# Side-chain chemistry at a nanobody interface with a Dabb family protein

A surface that mixes nonpolar and charged side chains poses a chemical problem: a binder must shield the former from water without stranding the latter. The site considered here, on a Dabb family protein from a Chloroflexia bacterium, presented such a mixture across helices and an adjoining strand. Target and binder were modelled together, so all structures and binding outcomes below were predictions rather than measurements.

Target sequence: MVIHTVFFRYRSTATPDQIDEVQSAIAGLVERVPGVGRFQAGGNVSPEAGSHGHGYDWGFVMTFPDLAARDAYIAHPDYSAAAALVEPVVEAAMVFDIGA

Starting nanobody (VHH): QVQLVESGGGLVQAGGSLRLSCAASGYTDNIIVMGWFRQAPGKEREGVAAMTIEYGTKLYADSVKGRFTISRDKGKNTVYLQMDSLKPEDTATYYCAAFGPGPGGIYRLQWGQGTQVTVSS

Predicted structure:
Amino acid sequence: MVIHTVFFRYRSTATPDQIDEVQSAIAGLVERVPGVGRFQAGGNVSPEAGSHGHGYDWGFVMTFPDLAARDAYIAHPDYSAAAALVEPVVEAAMVFDIGA
Amino acid sequence: QVQLVESGGGLVQAGGSLRLSCAASGYTDNIIVMGWFRQAPGKEREGVAAMTIEYGTKLYADSVKGRFTISRDKGKNTVYLQMDSLKPEDTATYYCAAFGPGPGGIYRLQWGQGTQVTVSS
Repeated sequence: MVIHTVFFRYRSTATPDQIDEVQSAIAGLVERVPGVGRFQAGGNVSPEAGSHGHGYDWGFVMTFPDLAARDAYIAHPDYSAAAALVEPVVEAAMVFDIGA
Repeated sequence: QVQLVESGGGLVQAGGSLRLSCAASGYTDNIIVMGWFRQAPGKEREGVAAMTIEYGTKLYADSVKGRFTISRDKGKNTVYLQMDSLKPEDTATYYCAAFGPGPGGIYRLQWGQGTQVTVSS
């Protein structure tokens, strides 16, 4: 199992409507792209966010049965369409895939 | 920066075959996926086929499954699209695309200039 973990730091110019569109696009991938197991997303609620959060505002987790399924998700054209919505809104992303 | 150069487009009769090539050059270390999109006049650009670089996982649009095959040269950043049993509805400009992290770790598509495929009935 692969736990695909992604954090976003939003641009200072990002509007609430743009942020909503990005978050909705990510959630919509779960419905359209086969092989995604569990999905959970949310804001950074850590008390340490100011010192250890490095400015990341929001994140999500998706589970996949293996790395090949995770690769197929990344290669799906709906993923790249979502990435195009992300680019003008998000300043930085961190991707950390946990093997389990 | 990555530069993507497509070749192999042209005019072909229905039922015929074409093979498209896309060579990636420049800073290619961050490419995770290479693939093909197409756009017919008056329509939105749509994904056709894609291949992951690390594991070689292949994806196809339903409309081309069993007729089109994506492949790559090992050790080179060149992908191919073998198009068999071509139909008039396959007529479009075909674009090579590369996908991977850019500045800030944000994934982005980079496009070639496109090559025309025309399938006559």

Residues were numbered sequentially along each chain, not by an antibody scheme. Each step edited the best design so far, termed the reference, and was judged against it.

1. The first step paired T52S in the binder's CDR2 loop with R108K in CDR3. The starting design had no reliable placement on the target, so neither original residue had assignable contacts. With both edits, the complex was predicted to be less stable. Its placement remained uncertain, and neither edit could be blamed individually.

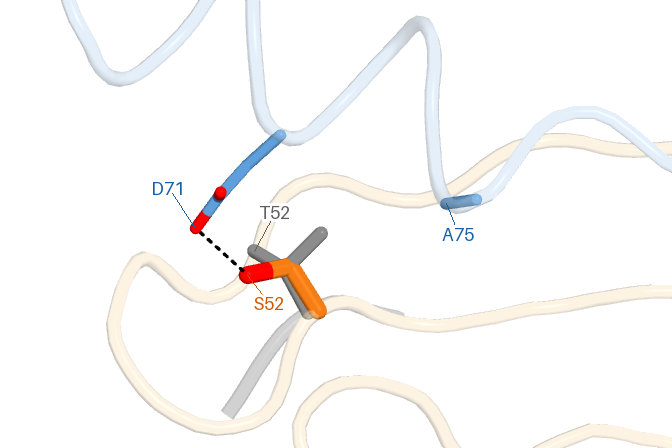
T52S is shown near target Asp71 and Ala75, with the old side chain gray, the new one orange and target residues blue. These views use one predicted model apiece and draw its polar contacts as dashes; the text goes by what most predictions agree on, which may be fewer bonds.

2. T52K replaced the same small threonine, its partners still undefined, with a long, positively charged lysine. Predicted binding suffered. No dependable geometry emerged to show whether size or charge was responsible.

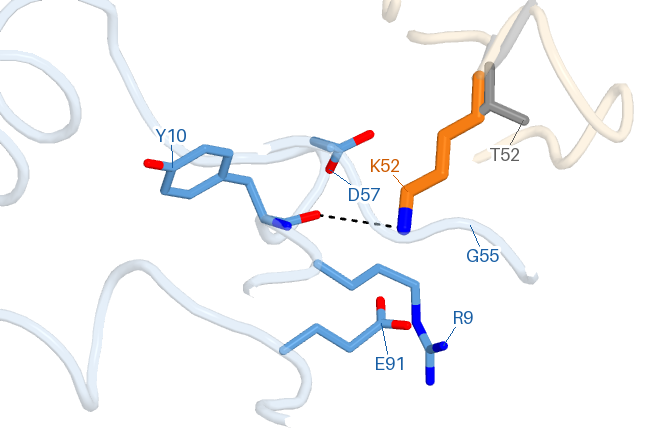
T52K, with the old binder overlaid on the new pose, near target Arg9, Tyr10, Asp57 and Glu91.

3. G105L added a branched side chain to a CDR3 glycine with no established contacts. The variant trailed the reference in modelled binding. Leucine may have restricted the loop's backbone, although the complex was too uncertain to tell.

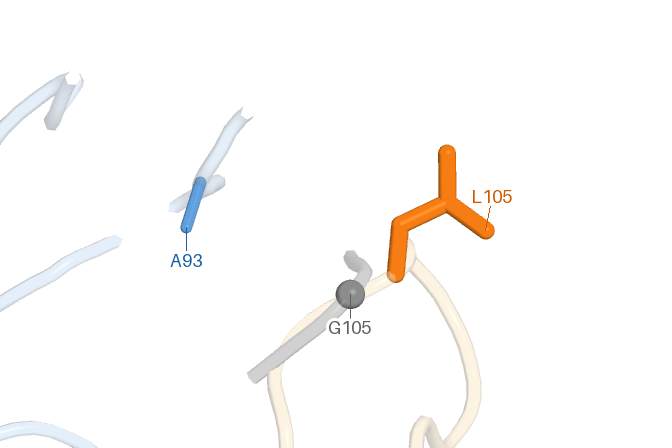
G105L beside target Ala93.

4. L109F exchanged a CDR3 leucine, also without defined partners, for an aromatic residue. Computed binding after the edit was weaker. The interface stayed unresolved and offered no explanation.

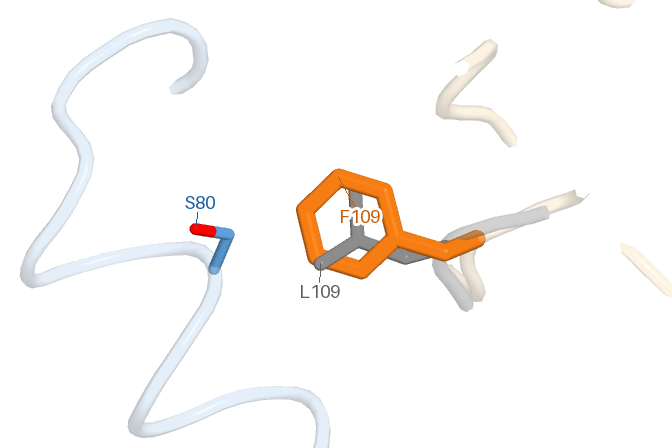
L109F beside target Ser80.

5. V33D put a carboxylate in place of a CDR1 valine whose contacts were unknown. The predicted direction of binding was downward. Stripping water from a charge is costly, but without a trustworthy pose that explanation remained conjecture.

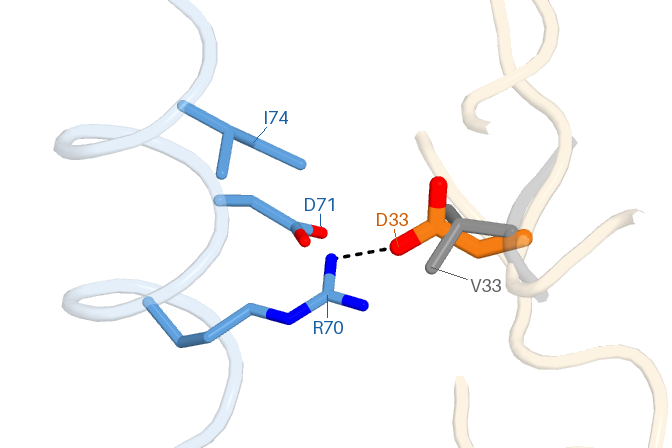
V33D, with the old binder overlaid on the new pose, near target Arg70, Asp71 and Ile74.

6. Y107E replaced a CDR3 tyrosine, not yet located against the target, with glutamate. With this edit, the complex was expected to be less stable. Again no contacts could be assigned, and the starting design remained the reference.

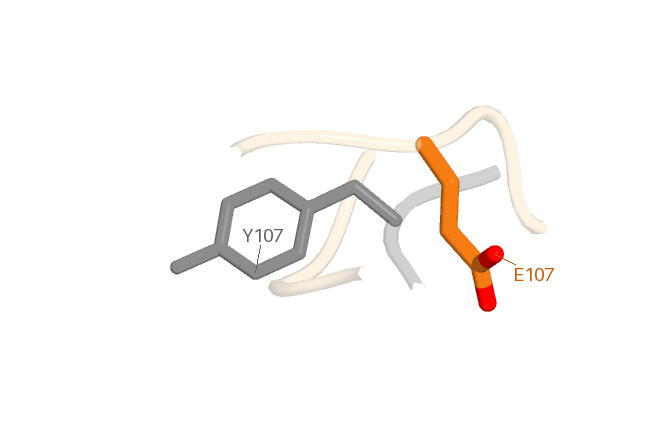
Y107E, with the old binder overlaid on the new pose and no target residue near enough to draw.

7. F99I substituted isoleucine for a CDR3 phenylalanine that had no defined partners. Predicted binding improved, and the edit was carried forward. The binder now had a credible placement, with Ile99 resting against target Ile74 and Tyr79. A compact, branched hydrocarbon probably fitted this nonpolar helical patch better than the larger ring.

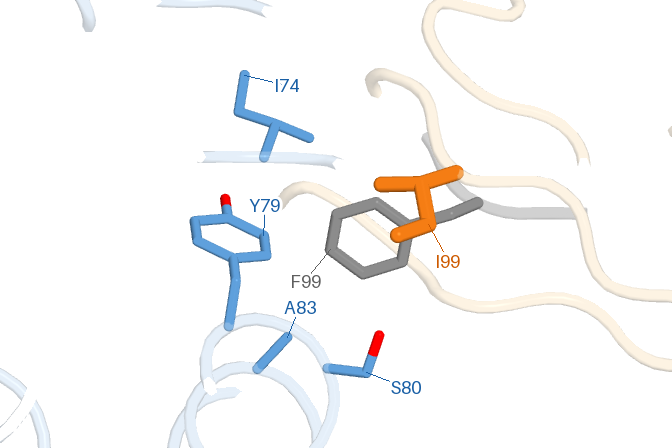
F99I among target Ile74, Tyr79, Ser80 and Ala83.

8. Y107P removed a tyrosine that now hydrogen-bonded to target Arg70 and lay against Ile74. Modelled binding fell far behind that of the reference. The binder could no longer be placed reliably, plausibly because proline supplied neither an aromatic face nor a hydroxyl and also constrained the loop.

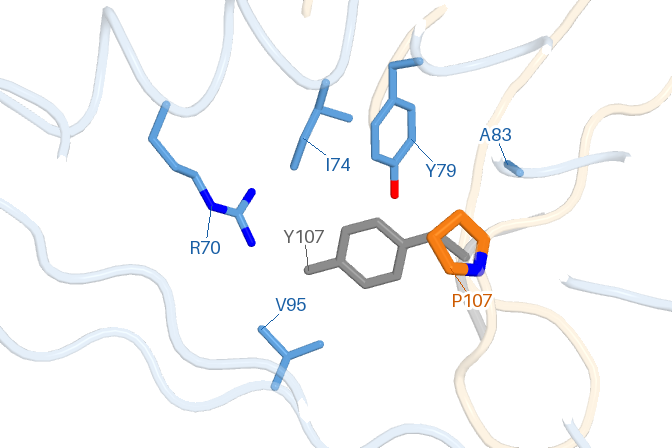
Y107P among target Arg70, Ile74, Tyr79 and Val95.

9. G104D and I106L were introduced together in CDR3. Gly104 had shared a backbone hydrogen bond with target Ala93, while Ile106 had contacted target Val90, Glu91, Ala92 and Ala93. Predicted binding afterwards was stronger, and both edits were kept. Asp104 preserved the backbone bond, but Leu106 touched only Val90, and binder Leu109 lost its packing against target Ser80. These sparser contacts did not explain the gain, which could not be assigned to either edit alone.

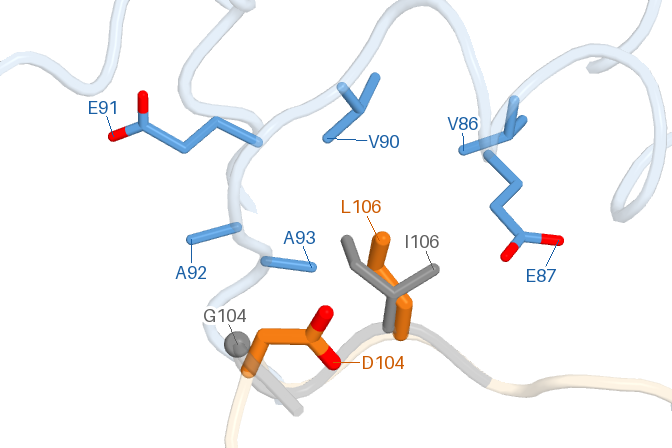
G104D and I106L near target Val90, Glu91, Ala92 and Ala93.

10. T52S, now alone, removed a methyl group from the threonine lying against target Asp71. The computed direction of binding was sharply downward. Ser52 still touched Asp71 and even hydrogen-bonded to it, so the contacts did not account for the loss. Threonine's branching may have supported the local shape in a way the new bond could not replace.

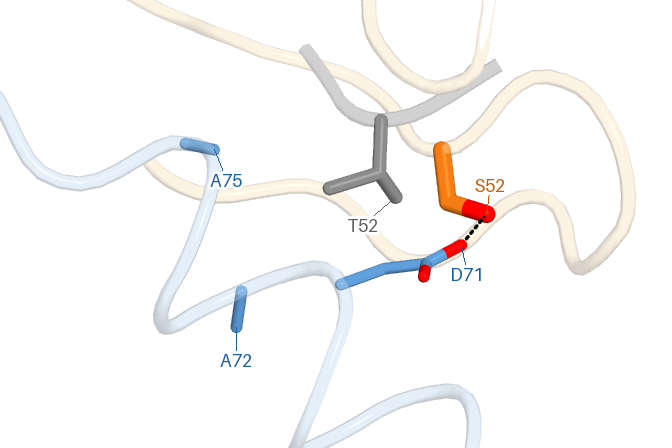
T52S near target Asp71, Ala72 and Ala75.

11. G105Q placed a long polar side chain where glycine had only grazed target Ala93 and Val95. With glutamine, the complex was predicted to be less stable. Gln105 engaged those residues no better, while binder Ile32 and Arg108 lost packing against target Ile74 and Glu87, respectively. Together with the leucine result, this suggested that glycine's small size or flexibility helped seat the loop.

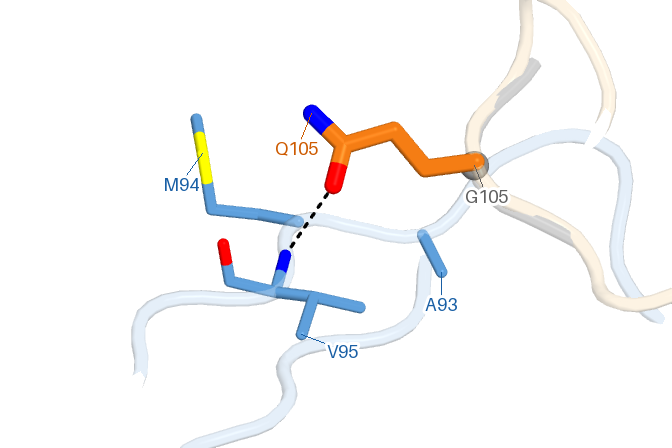
G105Q beside target Ala93, Met94 and Val95.

12. V33L lengthened the valine nestled against target Ile74 and Ala75. Modelled binding suffered severely. No reliable pose survived, suggesting that there was little room beside the helix even for another nonpolar residue.

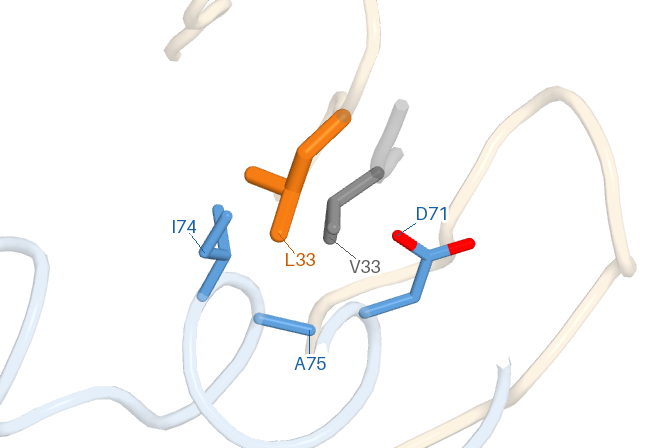
V33L near target Asp71, Ile74 and Ala75.

13. T52N introduced an amide side chain where threonine had met target Asp71. The variant trailed the reference by a wide margin in predicted binding. Its placement became uncertain, perhaps because asparagine, like serine and lysine, lacked threonine's compact branching next to the backbone.

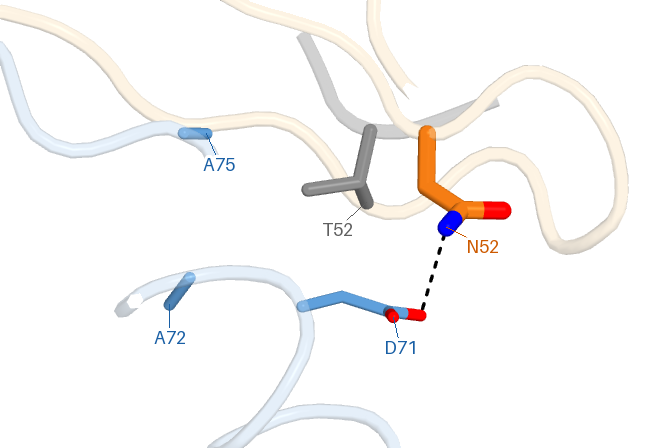
T52N near target Asp71, Ala72 and Ala75.

14. R108K, this time alone, replaced an arginine that lay against target Glu87 and formed a salt bridge with it, while also sitting near target Arg11. Computed binding after the edit was stronger, and the variant became the reference. Lys108 kept the salt bridge without the close approach to Arg11, and binder Leu106 gained contact with target Ala93. Reduced repulsion between positive charges was a likely reason. No such benefit had been apparent when this edit accompanied T52S in the starting design.

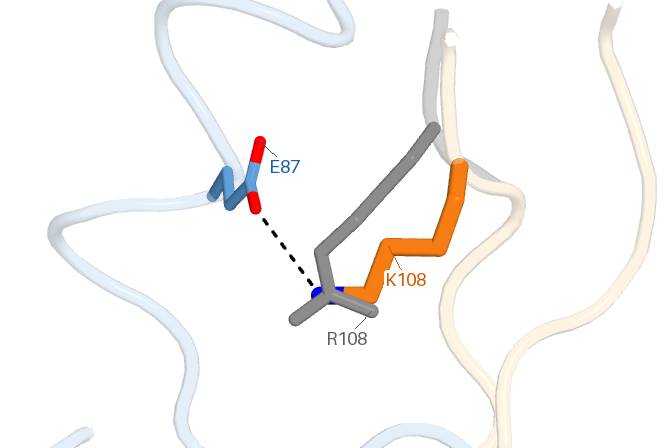
R108K beside target Glu87.

15. Y107W enlarged the aromatic residue that hydrogen-bonded to target Arg70 and contacted Ile74, Tyr79 and Val95. Predicted binding moved steeply downward. The variant had no dependable pose, possibly because the bulkier indole could not occupy the space that accommodated tyrosine.

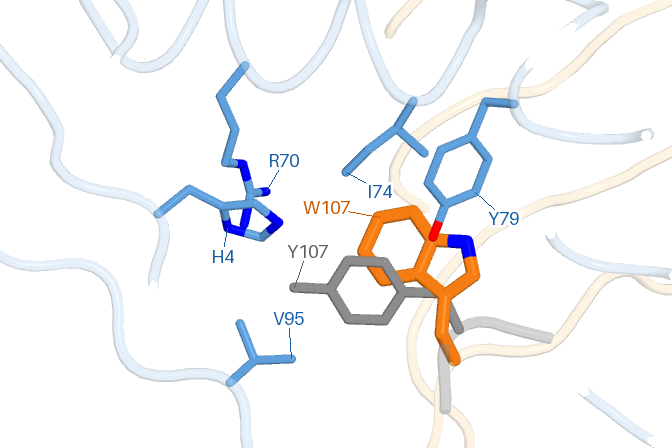
Y107W, with the variant overlaid on the earlier pose, among target His4, Arg70, Ile74, Tyr79 and Val95.

16. L109N exchanged a leucine that merely brushed target Ser80 for a polar residue of similar size. With asparagine, the complex was expected to be more stable, and the edit was retained. Asn109 settled against Ser80 and hydrogen-bonded to both its side chain and its backbone. Binder Phe37 gained contact with target Pro77, and binder Ile99 with target Tyr79 and Ser80, although Leu106 lost target Ala93. The amide probably satisfied polar groups that leucine and phenylalanine could not.

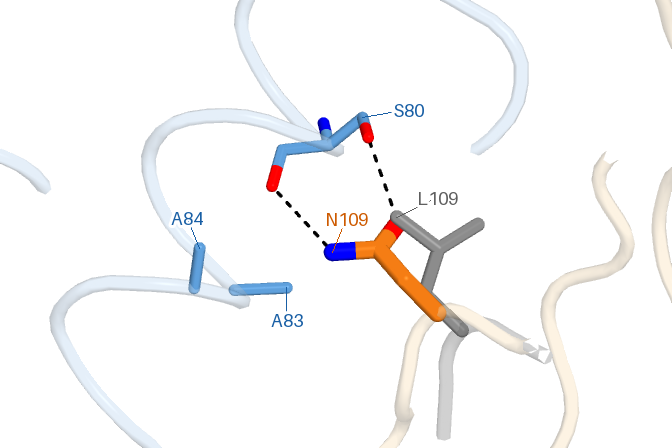
L109N near target Ser80, Ala83 and Ala84.

17. N109D converted that amide, bonded to the side chain and backbone of target Ser80, into a carboxylate. Predicted binding suffered greatly. Asp109 retained only the side-chain bond, and binder Ile99 lost its contacts with target Tyr79 and Ser80. Aspartate resembles asparagine in shape but cannot donate a side-chain hydrogen bond to a backbone carbonyl; this, with the cost of desolvating a charge, probably explained the difference.

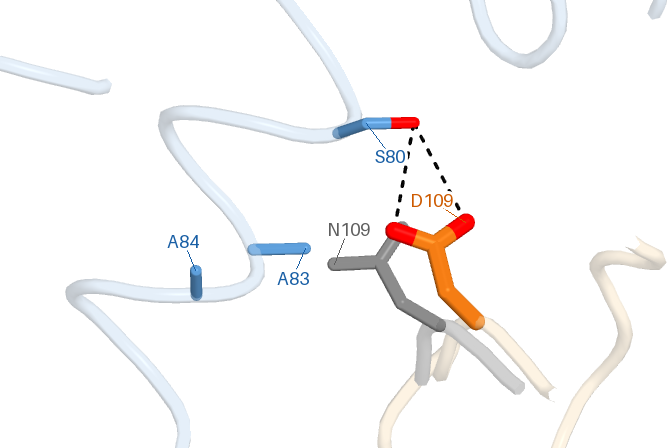
N109D near target Ser80, Ala83 and Ala84.

18. Y107W was tried in the updated reference, where tyrosine contacted target Ile74, Tyr79 and Val95 without bonding to Arg70. Modelled binding fell far short of the reference. Trp107 reached Ile74 and Tyr79 but not Val95. Binder Leu106 gained target Ala92, yet binder Ile32 and Ile99 both lost target Ile74, and Phe37 lost target Pro77. The larger ring apparently disturbed neighbouring packing, pointing to shape more than the Arg70 bond as tyrosine's advantage.

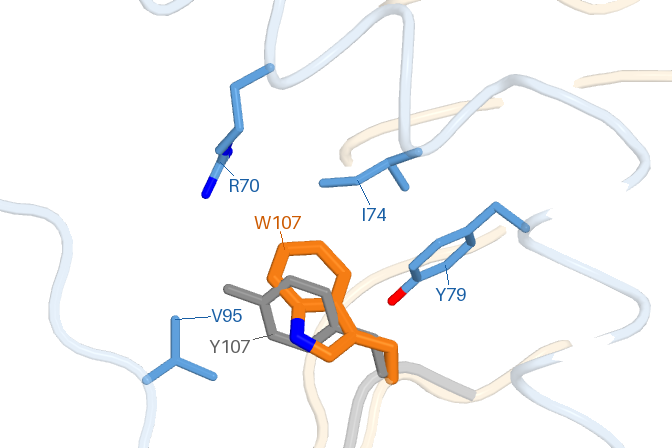
Y107W among target Arg70, Ile74, Tyr79 and Val95.

The best design was that of step 16, carrying F99I, G104D, I106L, R108K and L109N. Its predicted binding was far better than that of the start, and its interface was modelled with confidence.

Final sequence: QVQLVESGGGLVQAGGSLRLSCAASGYTDNIIVMGWFRQAPGKEREGVAAMTIEYGTKLYADSVKGRFTISRDKGKNTVYLQMDSLKPEDTATYYCAAIGPGPDGLYKNQWGQGTQVTVSS

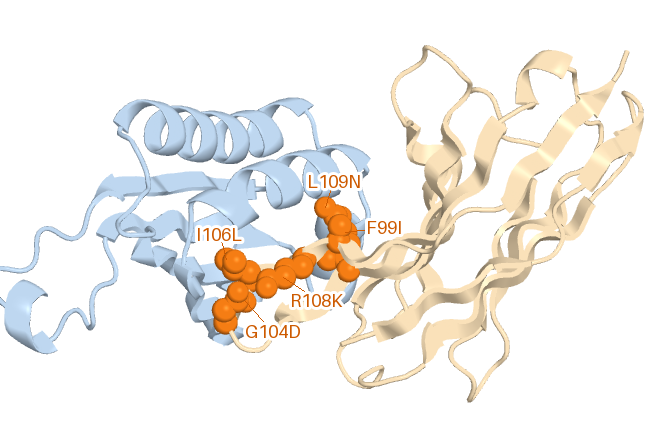
The final complex, with the target pale blue, the binder pale orange and side chains differing from the start as orange spheres.

Overall, the predictions favored closely fitted nonpolar packing around target Ile74, Ala75, Tyr79 and Val95, supplied by binder Ile32, Val33, Ile99 and the single ring of Tyr107. Around this core they favored threonine at binder position 52 against target Asp71, lysine at 108 to pair with target Glu87 while avoiding Arg11, and a neutral amide at 109 to bond with target Ser80. CDR3 also held target Ala93 through the backbone of Asp104 and target Val90 through Leu106, with glycine preferred between them. Binder Phe37, Tyr55 and Leu59 added helical contacts but, like Ile32, were never varied. The predictions argued against extra bulk at binder positions 33, 105 and 107, acidic side chains at 33, 107 and 109, proline at 107, and even the conservative exchange of Thr52 for serine.